# Designing a helical minibinder against FliT

The site on FliT, a flagellar assembly protein from Alcaligenaceae, mixes leucines, methionines and aromatic rings with charged side chains along several helices. A binder has to cover the greasy surface while accommodating the charges around it.

Target sequence: MSDTSNPIVDQYQIIASITRHMLELAQTARWEDVFEQSEHYQLAVEKLKNMEDLSVTEKQARRQLLTQILEDDAQIRHLATPELGRLGALLGNMKRQQTVLQAYYSPSVHP

Starting binder, 64 residues: MKELKKKVKEFLKELEEEAAREGKPSPKTKELIKAARKLLRRIEAFEKFAKGFGKYLRKKLLND

This is the structural model for those sequences.
């Protein structure tokens, strides 16, 4: 087992685990859990920003993890589009309910 | 995203003004206000998520 782990690569592995978990949650429409995990994602990325950007000999491993993270990111964003559509439909339904209530409480006097 | 958020905020404002005019809002009006607030919170969570999600890492890939 290698003891030459790179802290930056390790941090990318943490981020990749978070985004994979978020993707699984999004695939099952568990959006509140996705948003909770996104806080962990943000903290992990901020930690990465605070690490020195060292020219490490493991640039290929970093690139592989970054590519996987961004592919999962893209899929999460893709799955979010129909959820936003559903939220828009909910607004439409609420507006319809409001219209019915207004008609009930403000009886029409039109001929 | 911004458009939907604006529409929900406008809808919520209309509901709150209608409740104020009623003086004692009906249970259905209260239910709609609660649902609209929940919808707004969900949209705000999406906005926060979308705004920062992946931005730094996408830049990193393009520059490396």
């Amino acid at each position: 087992m290698s003891d030459t782990s790179n802290p930056i690569v390790d941090q990318y592995q943490i981020i990749a685990s978070i985004t994979r978990h978020m993707l699984e949650l999004a695939q099952t429409a568990r959006w509140e859990d996705v948003f909770e995990q996104s806080e962990h994602y943000q903290l992990a990325v901020e930690k990465l920003k605070n690490m020195e950007d060292l020219s490490v000999t493991e640039k290929q491993a970093r690139r592989q993890l970054l590519t996987q993270i961004l592919e999962d990111d893209a899929q999460i964003r893709h799955l979010a589009t129909p959820e936003l559509g559903r939220l828009g439909a909910l607004l439409g339904n609420m507006k319809r309910q409001q219209t019915v209530l207004q008609a009930y409480y403000s009886p029409s006097v039109h001929p | 995203m911004k458009e939907l958020k604006k529409k929900v905020k406008e809808f919520l404002k209309e509901l709150e003004e209608e409740a104020a005019r009623e003086g004692k809002p009906s249970p259905k009006t209260k239910e709609l206000i609660k649902a609209a607030r929940k919808l707004l919170r969900r949209i705000e969570a999406f906005e926060k998520f979308a705004k920062g999600f992946g931005k730094y890492l996408r830049k990193k890939l393009l520059n490396d």

All structures here are computed, and the effect of each swap is inferred from them rather than measured. Each step modifies the baseline, the best design up to that point.

## Step 1: Phe53Ile

Carrying Phe53Ile, the binder is predicted to attach about as firmly as before. The ring, on binder helix 2, lies against target Met22, Tyr41, Asp73 and Arg77. Isoleucine keeps Tyr41 and turns toward target Gln42 and Val45, which may compensate. The baseline keeps Phe53.

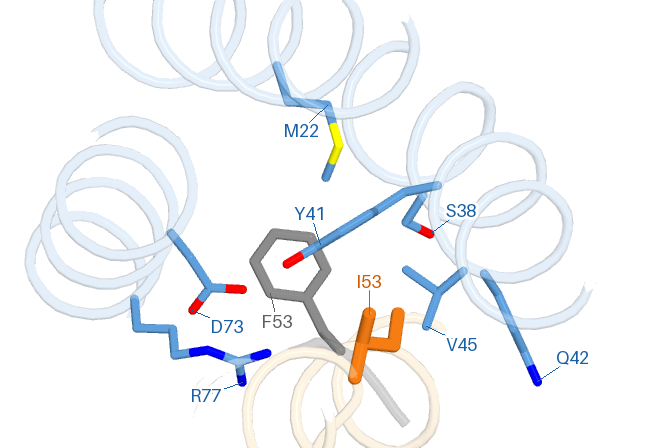
Phe53Ile, old side chain gray and new orange, with target residues including Met22, Tyr41 and Val45 in blue. Throughout, dashed lines are the polar contacts of just the one model drawn; the discussion ignores those that don't recur across predictions.

## Step 2: Phe11Val, Arg42Ser, Arg58Lys

Phe11Val, Arg42Ser and Arg58Lys modify the binder, and its predicted affinity falls. In the baseline, Phe11 on helix 1 covers target Leu91 and Met94, Arg42 pairs with target Glu32 and Glu83, and Arg58 with target Asp73. The variant cannot be placed reliably, so the cause stays open. It is dropped.

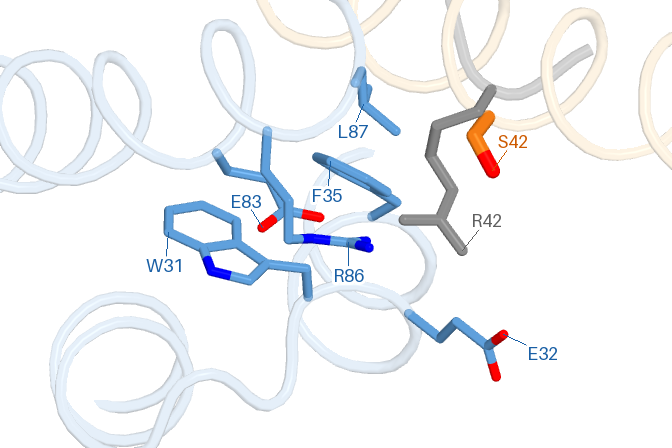
Arg42Ser beside target Glu32, Phe35 and Glu83.

## Step 3: Arg42Glu, Gly52Ile

Arg42Glu and Gly52Ile, both on helix 2, seem to enhance predicted affinity. Ile52 reaches target Gln42, where glycine had no lasting contact, and may also steady the helix. Glu42 removes a positive charge near target Arg86, but exchanges salt bridges to target Glu32 and Glu83 for likely repulsion, so the contacts explain the gain only partly. Both swaps enter the baseline.

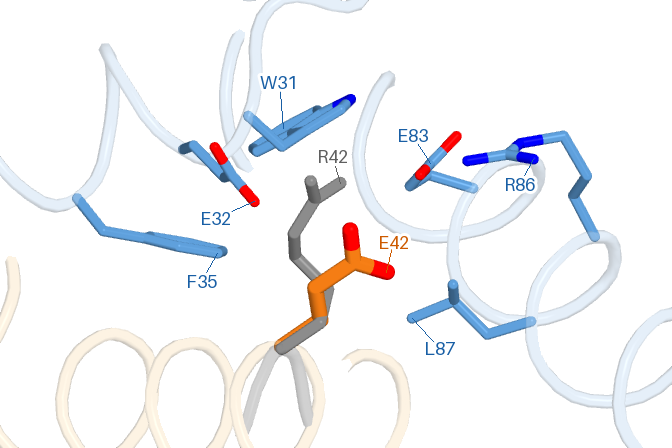
Arg42Glu among target Glu32, Glu83, Arg86 and Leu87.

## Step 4: Ala36Val, Gly54Met, Leu57Glu

With Ala36Val, Gly54Met and Leu57Glu in place, modelled binding is far weaker, and the baseline stands. Ala36 grazes target Met94, Gly54 sits in a loop near target Tyr41, and Leu57 rests on target Leu66. Crowding the turn or putting charge against leucine could be costly, but the variant gives no trustworthy pose to check.

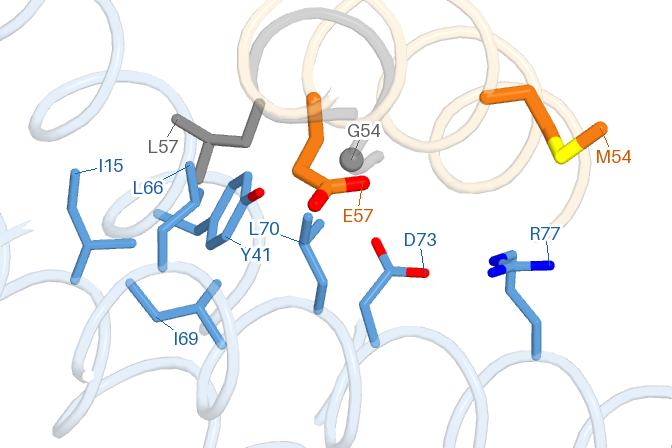
Leu57Glu and Gly54Met, overlaid on the earlier pose, near target Tyr41, Leu66 and Leu70.

## Step 5: Leu39Met, Tyr56Arg, Asp64Glu

For Leu39Met, Tyr56Arg and Asp64Glu, the prediction is weakened binding. Met39 trades target Met94 for Leu90, and Glu64 preserves the salt bridge to target Arg62. Arg56, on helix 3, loses the tyrosine's hold on target Val45 and Lys49, a plausible but unisolated cause. None is kept.

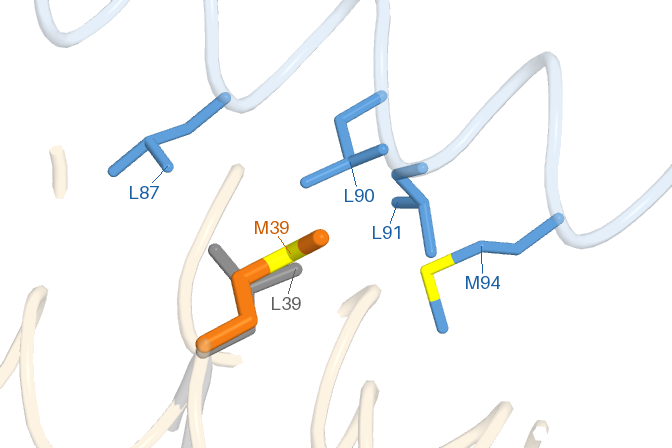
Leu39Met against target Leu87, Leu90, Leu91 and Met94.

## Step 6: Phe49Met, Ala50Glu, Lys60Tyr

With Phe49Met, Ala50Glu and Lys60Tyr, computed binding improves. Met49 retains target Phe35 and Ile76 but covers less than the ring did, and Glu50 just reaches target Arg77. Tyr60 removes a positive charge beside target Arg62. Better charge matching may outweigh the lost packing, though no swap is tested alone. All three are carried forward.

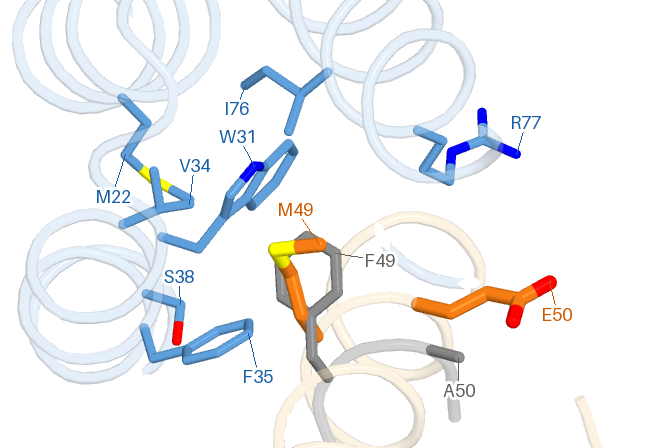
Phe49Met and Ala50Glu near target Phe35, Ile76 and Arg77.

## Step 7: Met1Ile, Phe53Asn

Carrying Met1Ile and Phe53Asn, the binder is expected to attach far less firmly. Position 1 still meets target Leu84. Asn53 hydrogen-bonds to target Asp73 but abandons target Met22, Tyr41, Ile76 and Arg77, while binder Leu39 and Met49 also lose packing. A side chain both short and polar may suit this pocket poorly. Both swaps are discarded.

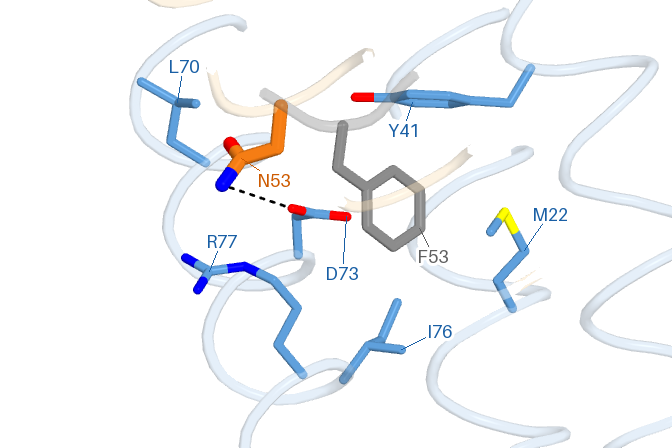
Phe53Asn among target Met22, Tyr41, Asp73 and Ile76.

## Step 8: Ala45Lys

Ala45Lys alone modifies helix 2, and predicted affinity rises. Like alanine, lysine touches target Phe35. Elsewhere, binder Met49 gains target Trp31, binder Ile52 gains target Ser38, and binder Glu42 no longer lies close to target Glu32. The positive charge may ease this acidic neighbourhood, although it forms no salt bridge to the target. Lys45 joins the baseline.

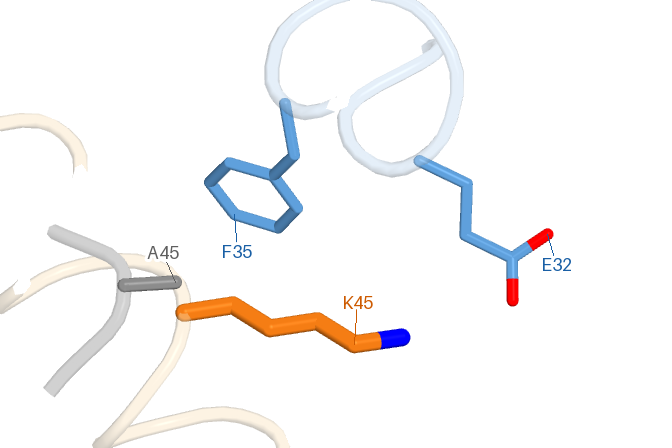
Ala45Lys beside target Glu32 and Phe35.

## Step 9: Lys7Gln, Phe53Met

Lys7Gln and Phe53Met seem to leave predicted affinity intact. Position 7 only skims target Leu91 either way. Met53 retains target Met22, Tyr41, Asp73 and Ile76, suggesting that a flexible nonpolar chain can replace the ring. The baseline is unchanged.

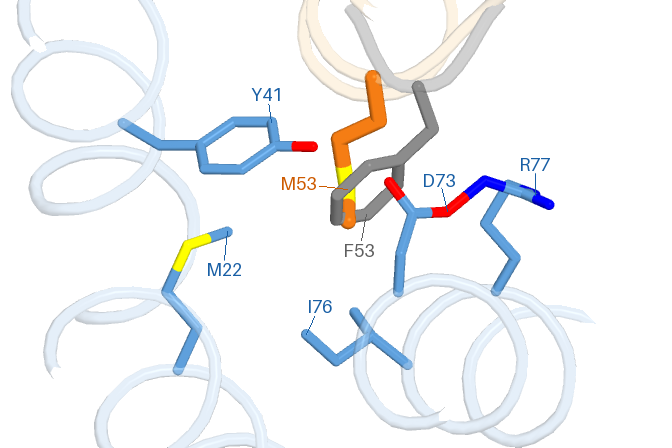
Phe53Met among target Met22, Tyr41 and Ile76.

## Step 10: Phe53Met

With only Phe53Met in place, modelled binding about matches the baseline. Methionine occupies the same pocket, apart from target Arg77. Binder Arg58 loses its salt bridge to target Asp73 at no evident cost. The swap is not adopted.

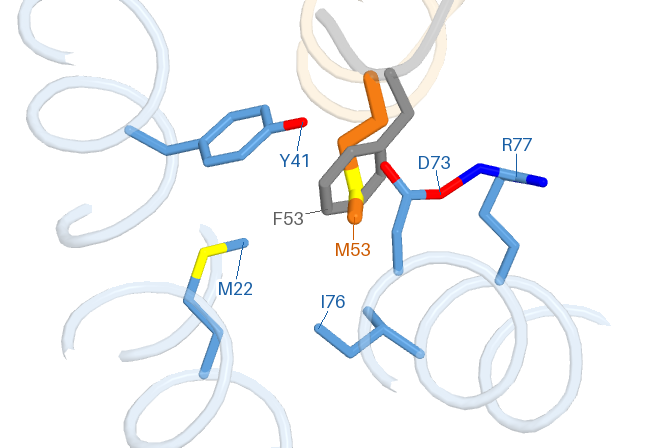
Phe53Met with target Tyr41, Asp73 and Arg77.

## Step 11: Ala35Gly, Phe53Met

For Ala35Gly and Phe53Met, the prediction is essentially unchanged binding. Removing the methyl at helix 2 position 35 loosens contact with target Met94, while Met53 again fills its pocket, now with a backbone hydrogen bond to target Arg77. Neither is kept.

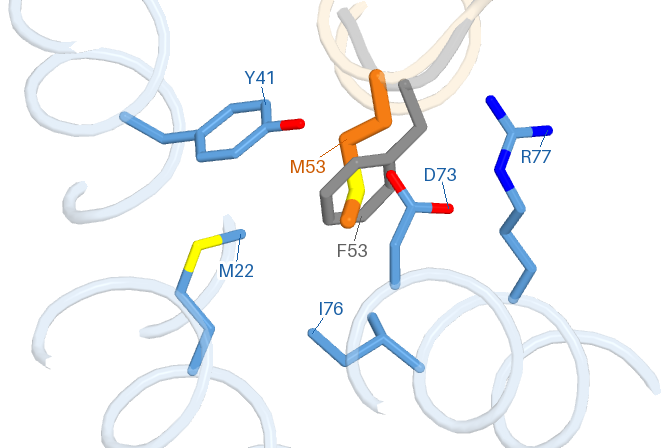
Phe53Met near target Met22, Ile76 and Arg77.

## Step 12: Phe53Gln, Leu61Glu

Under Phe53Gln and Leu61Glu, computed binding is little affected, and the baseline stays. Gln53 exchanges the ring's broad packing for a hydrogen bond to target Asp73. Glu61, on helix 3, leaves the target patch around Tyr12, Ile15 and Leu66 for Leu70. New backbone hydrogen bonds from binder Gly54 to target Tyr41 and Asp73 may compensate; glutamine's own contacts do not explain why this variant fares better than the asparagine one.

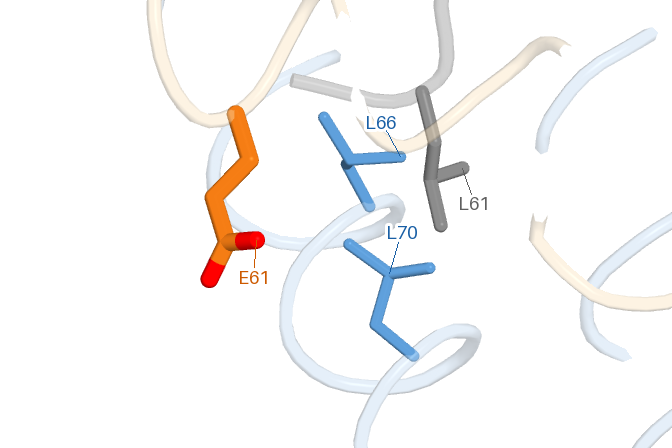
Leu61Glu near target Leu66 and Leu70, with the old binder overlaid on the new pose.

## Step 13: Val8Ile, Glu16His, Asp64Asn

Carrying Val8Ile, Glu16His and Asp64Asn, the binder is predicted to attach with similar firmness. Position 8 stays on target Leu91, and position 16 has no stable partner. The previously unengaged last residue gains hydrogen bonds with target Leu48 and Arg62, perhaps worth little on a mobile tail. None is retained.

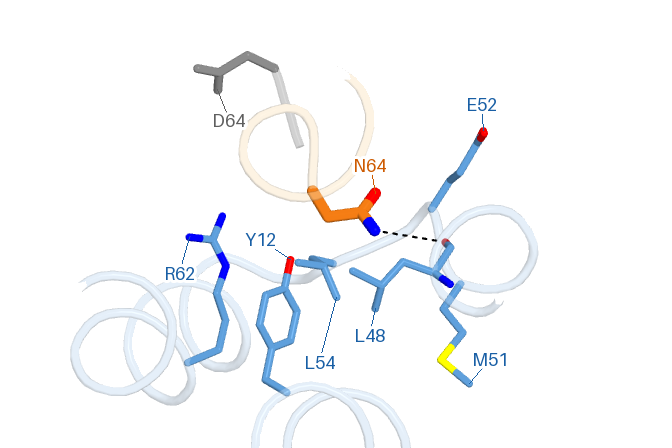
Asp64Asn near target Leu48 and Arg62, with the old binder overlaid on the new pose.

## Step 14: Val8Ile, Ala35Ser

Val8Ile and Ala35Ser alter the binder, and its predicted affinity holds steady. Ile8 still meets target Leu91 and Ser35 target Met94, so these small additions appear to fit without creating new contacts. The baseline remains.

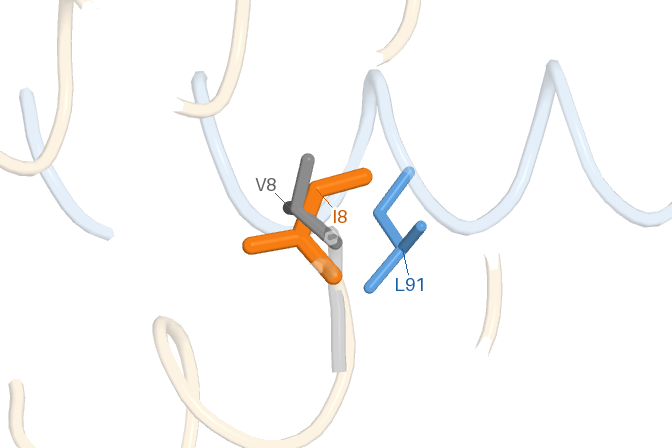
Val8Ile against target Leu91.

## Step 15: Glu42Ile, Lys45Ala

Glu42Ile and Lys45Ala seem to diminish predicted affinity sharply. Position 42 moves from target Leu87 to Trp31, while Ala45 keeps target Phe35. The binder shifts, its Leu39 losing target Met94 and its Leu57 losing target Gln42 and Val45. Undoing the helpful lysine probably contributes, but isoleucine's share is unknown. Both are rejected.

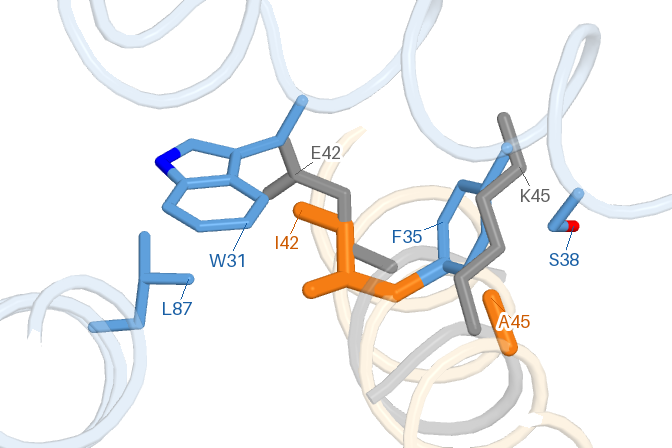
Lys45Ala and Glu42Ile near target Trp31, Phe35 and Leu87, with the old binder overlaid on the new pose.

## Step 16: Leu4Val

With Leu4Val in place, modelled binding is weaker than the baseline's. Leucine, early in helix 1, nestles against target Leu87 and Gly88, whereas valine only brushes Gly88. The shorter branch apparently lacks the reach, and Leu4 stays.

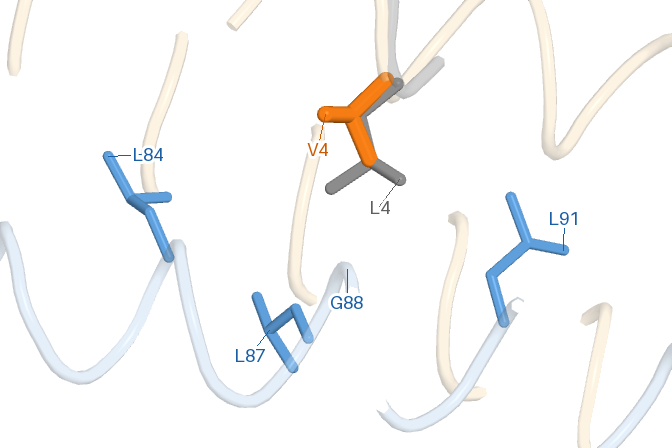
Leu4Val facing target Leu87 and Gly88.

## Step 17: Met1Ala, Lys13Ala, Glu18Thr

For Met1Ala, Lys13Ala and Glu18Thr, the prediction is roughly unchanged binding. Ala1 still touches target Leu84, position 13 stays uninvolved, and Thr18 gains only glancing contact with target Gln98 and Gln102. These positions look peripheral, and the baseline stands.

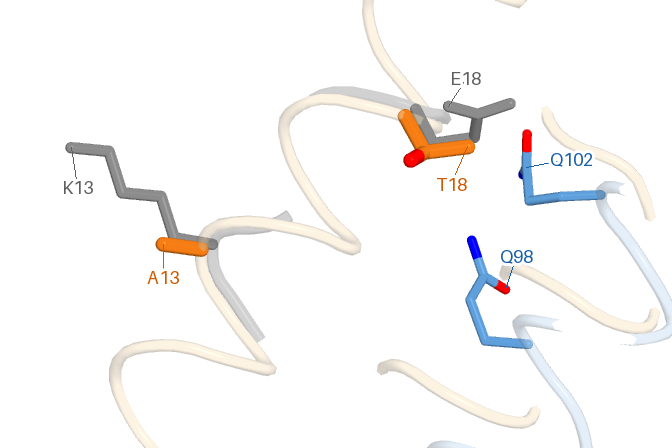
Glu18Thr and Lys13Ala, shown with target Gln98 and Gln102.

## Step 18: Ala36Ile, Phe46His

With Ala36Ile and Phe46His, computed binding suffers. Ile36 makes fuller contact with target Met94. His46, also on helix 2, keeps target Trp31, Phe35 and Glu83 but loses Ala80, Leu84 and Leu87. Its smaller, polar ring is the likelier cause, though the swaps are not separated. Neither is kept.

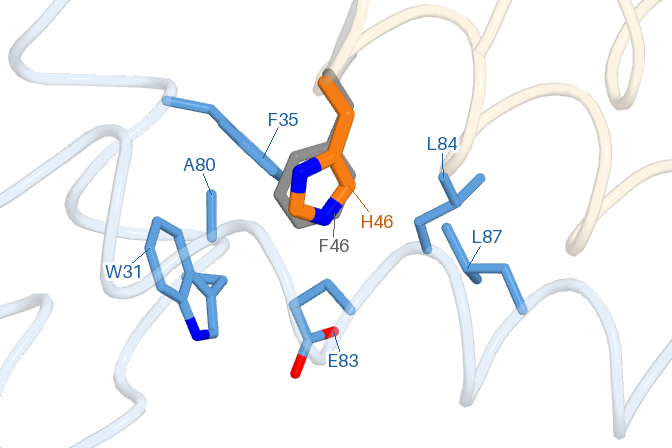
Phe46His among target Trp31, Phe35, Leu84 and Leu87.

## What FliT wants from a binder

The best design is the baseline from step 8, carrying Arg42Glu, Ala45Lys, Phe49Met, Ala50Glu, Gly52Ile and Lys60Tyr. It is predicted to bind far better than the start, with a confidently modelled interface.

Final sequence: MKELKKKVKEFLKELEEEAAREGKPSPKTKELIKAARKLLREIEKFEKMEKIFGKYLRKYLLND

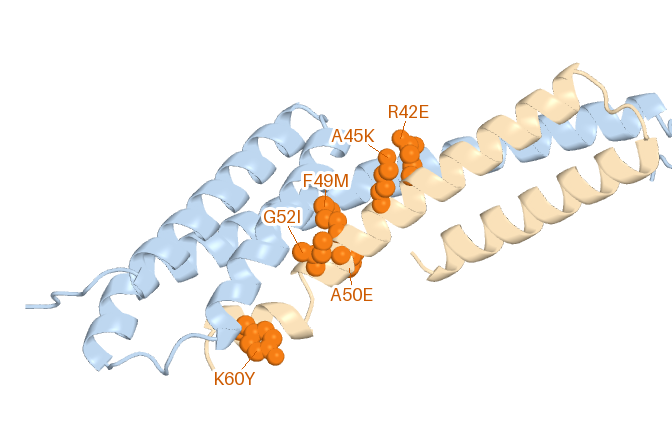
The final complex, with the target pale blue, the binder pale orange and side chains changed from the start as orange spheres.

The predictions favor a long nonpolar face. Binder Leu4, Phe11 and Leu39 cover the target stretch from Leu87 to Met94, Phe46 sits between target Trp31, Phe35 and Leu84, and Leu57 and Leu61 extend the face along helix 3. Binder position 53 accepts phenylalanine, methionine or isoleucine, and even glutamine in one combination.

Around that face, they favor lysine at binder position 45, the only gain traced to a single swap. Glu42 with Ile52, and Met49 with Glu50 and Tyr60, are supported only as groups. Salt bridges to the target appear negotiable, and binder positions 1, 8 and 35 tolerate modest changes.

The predictions argue against shortening binder Leu4. With less certainty, because the swaps come in groups, they also disfavor valine at 11, histidine at 46, asparagine at 53, bulk at 54, charge at 56 or 57, and replacing Glu42 and Lys45 together with nonpolar residues.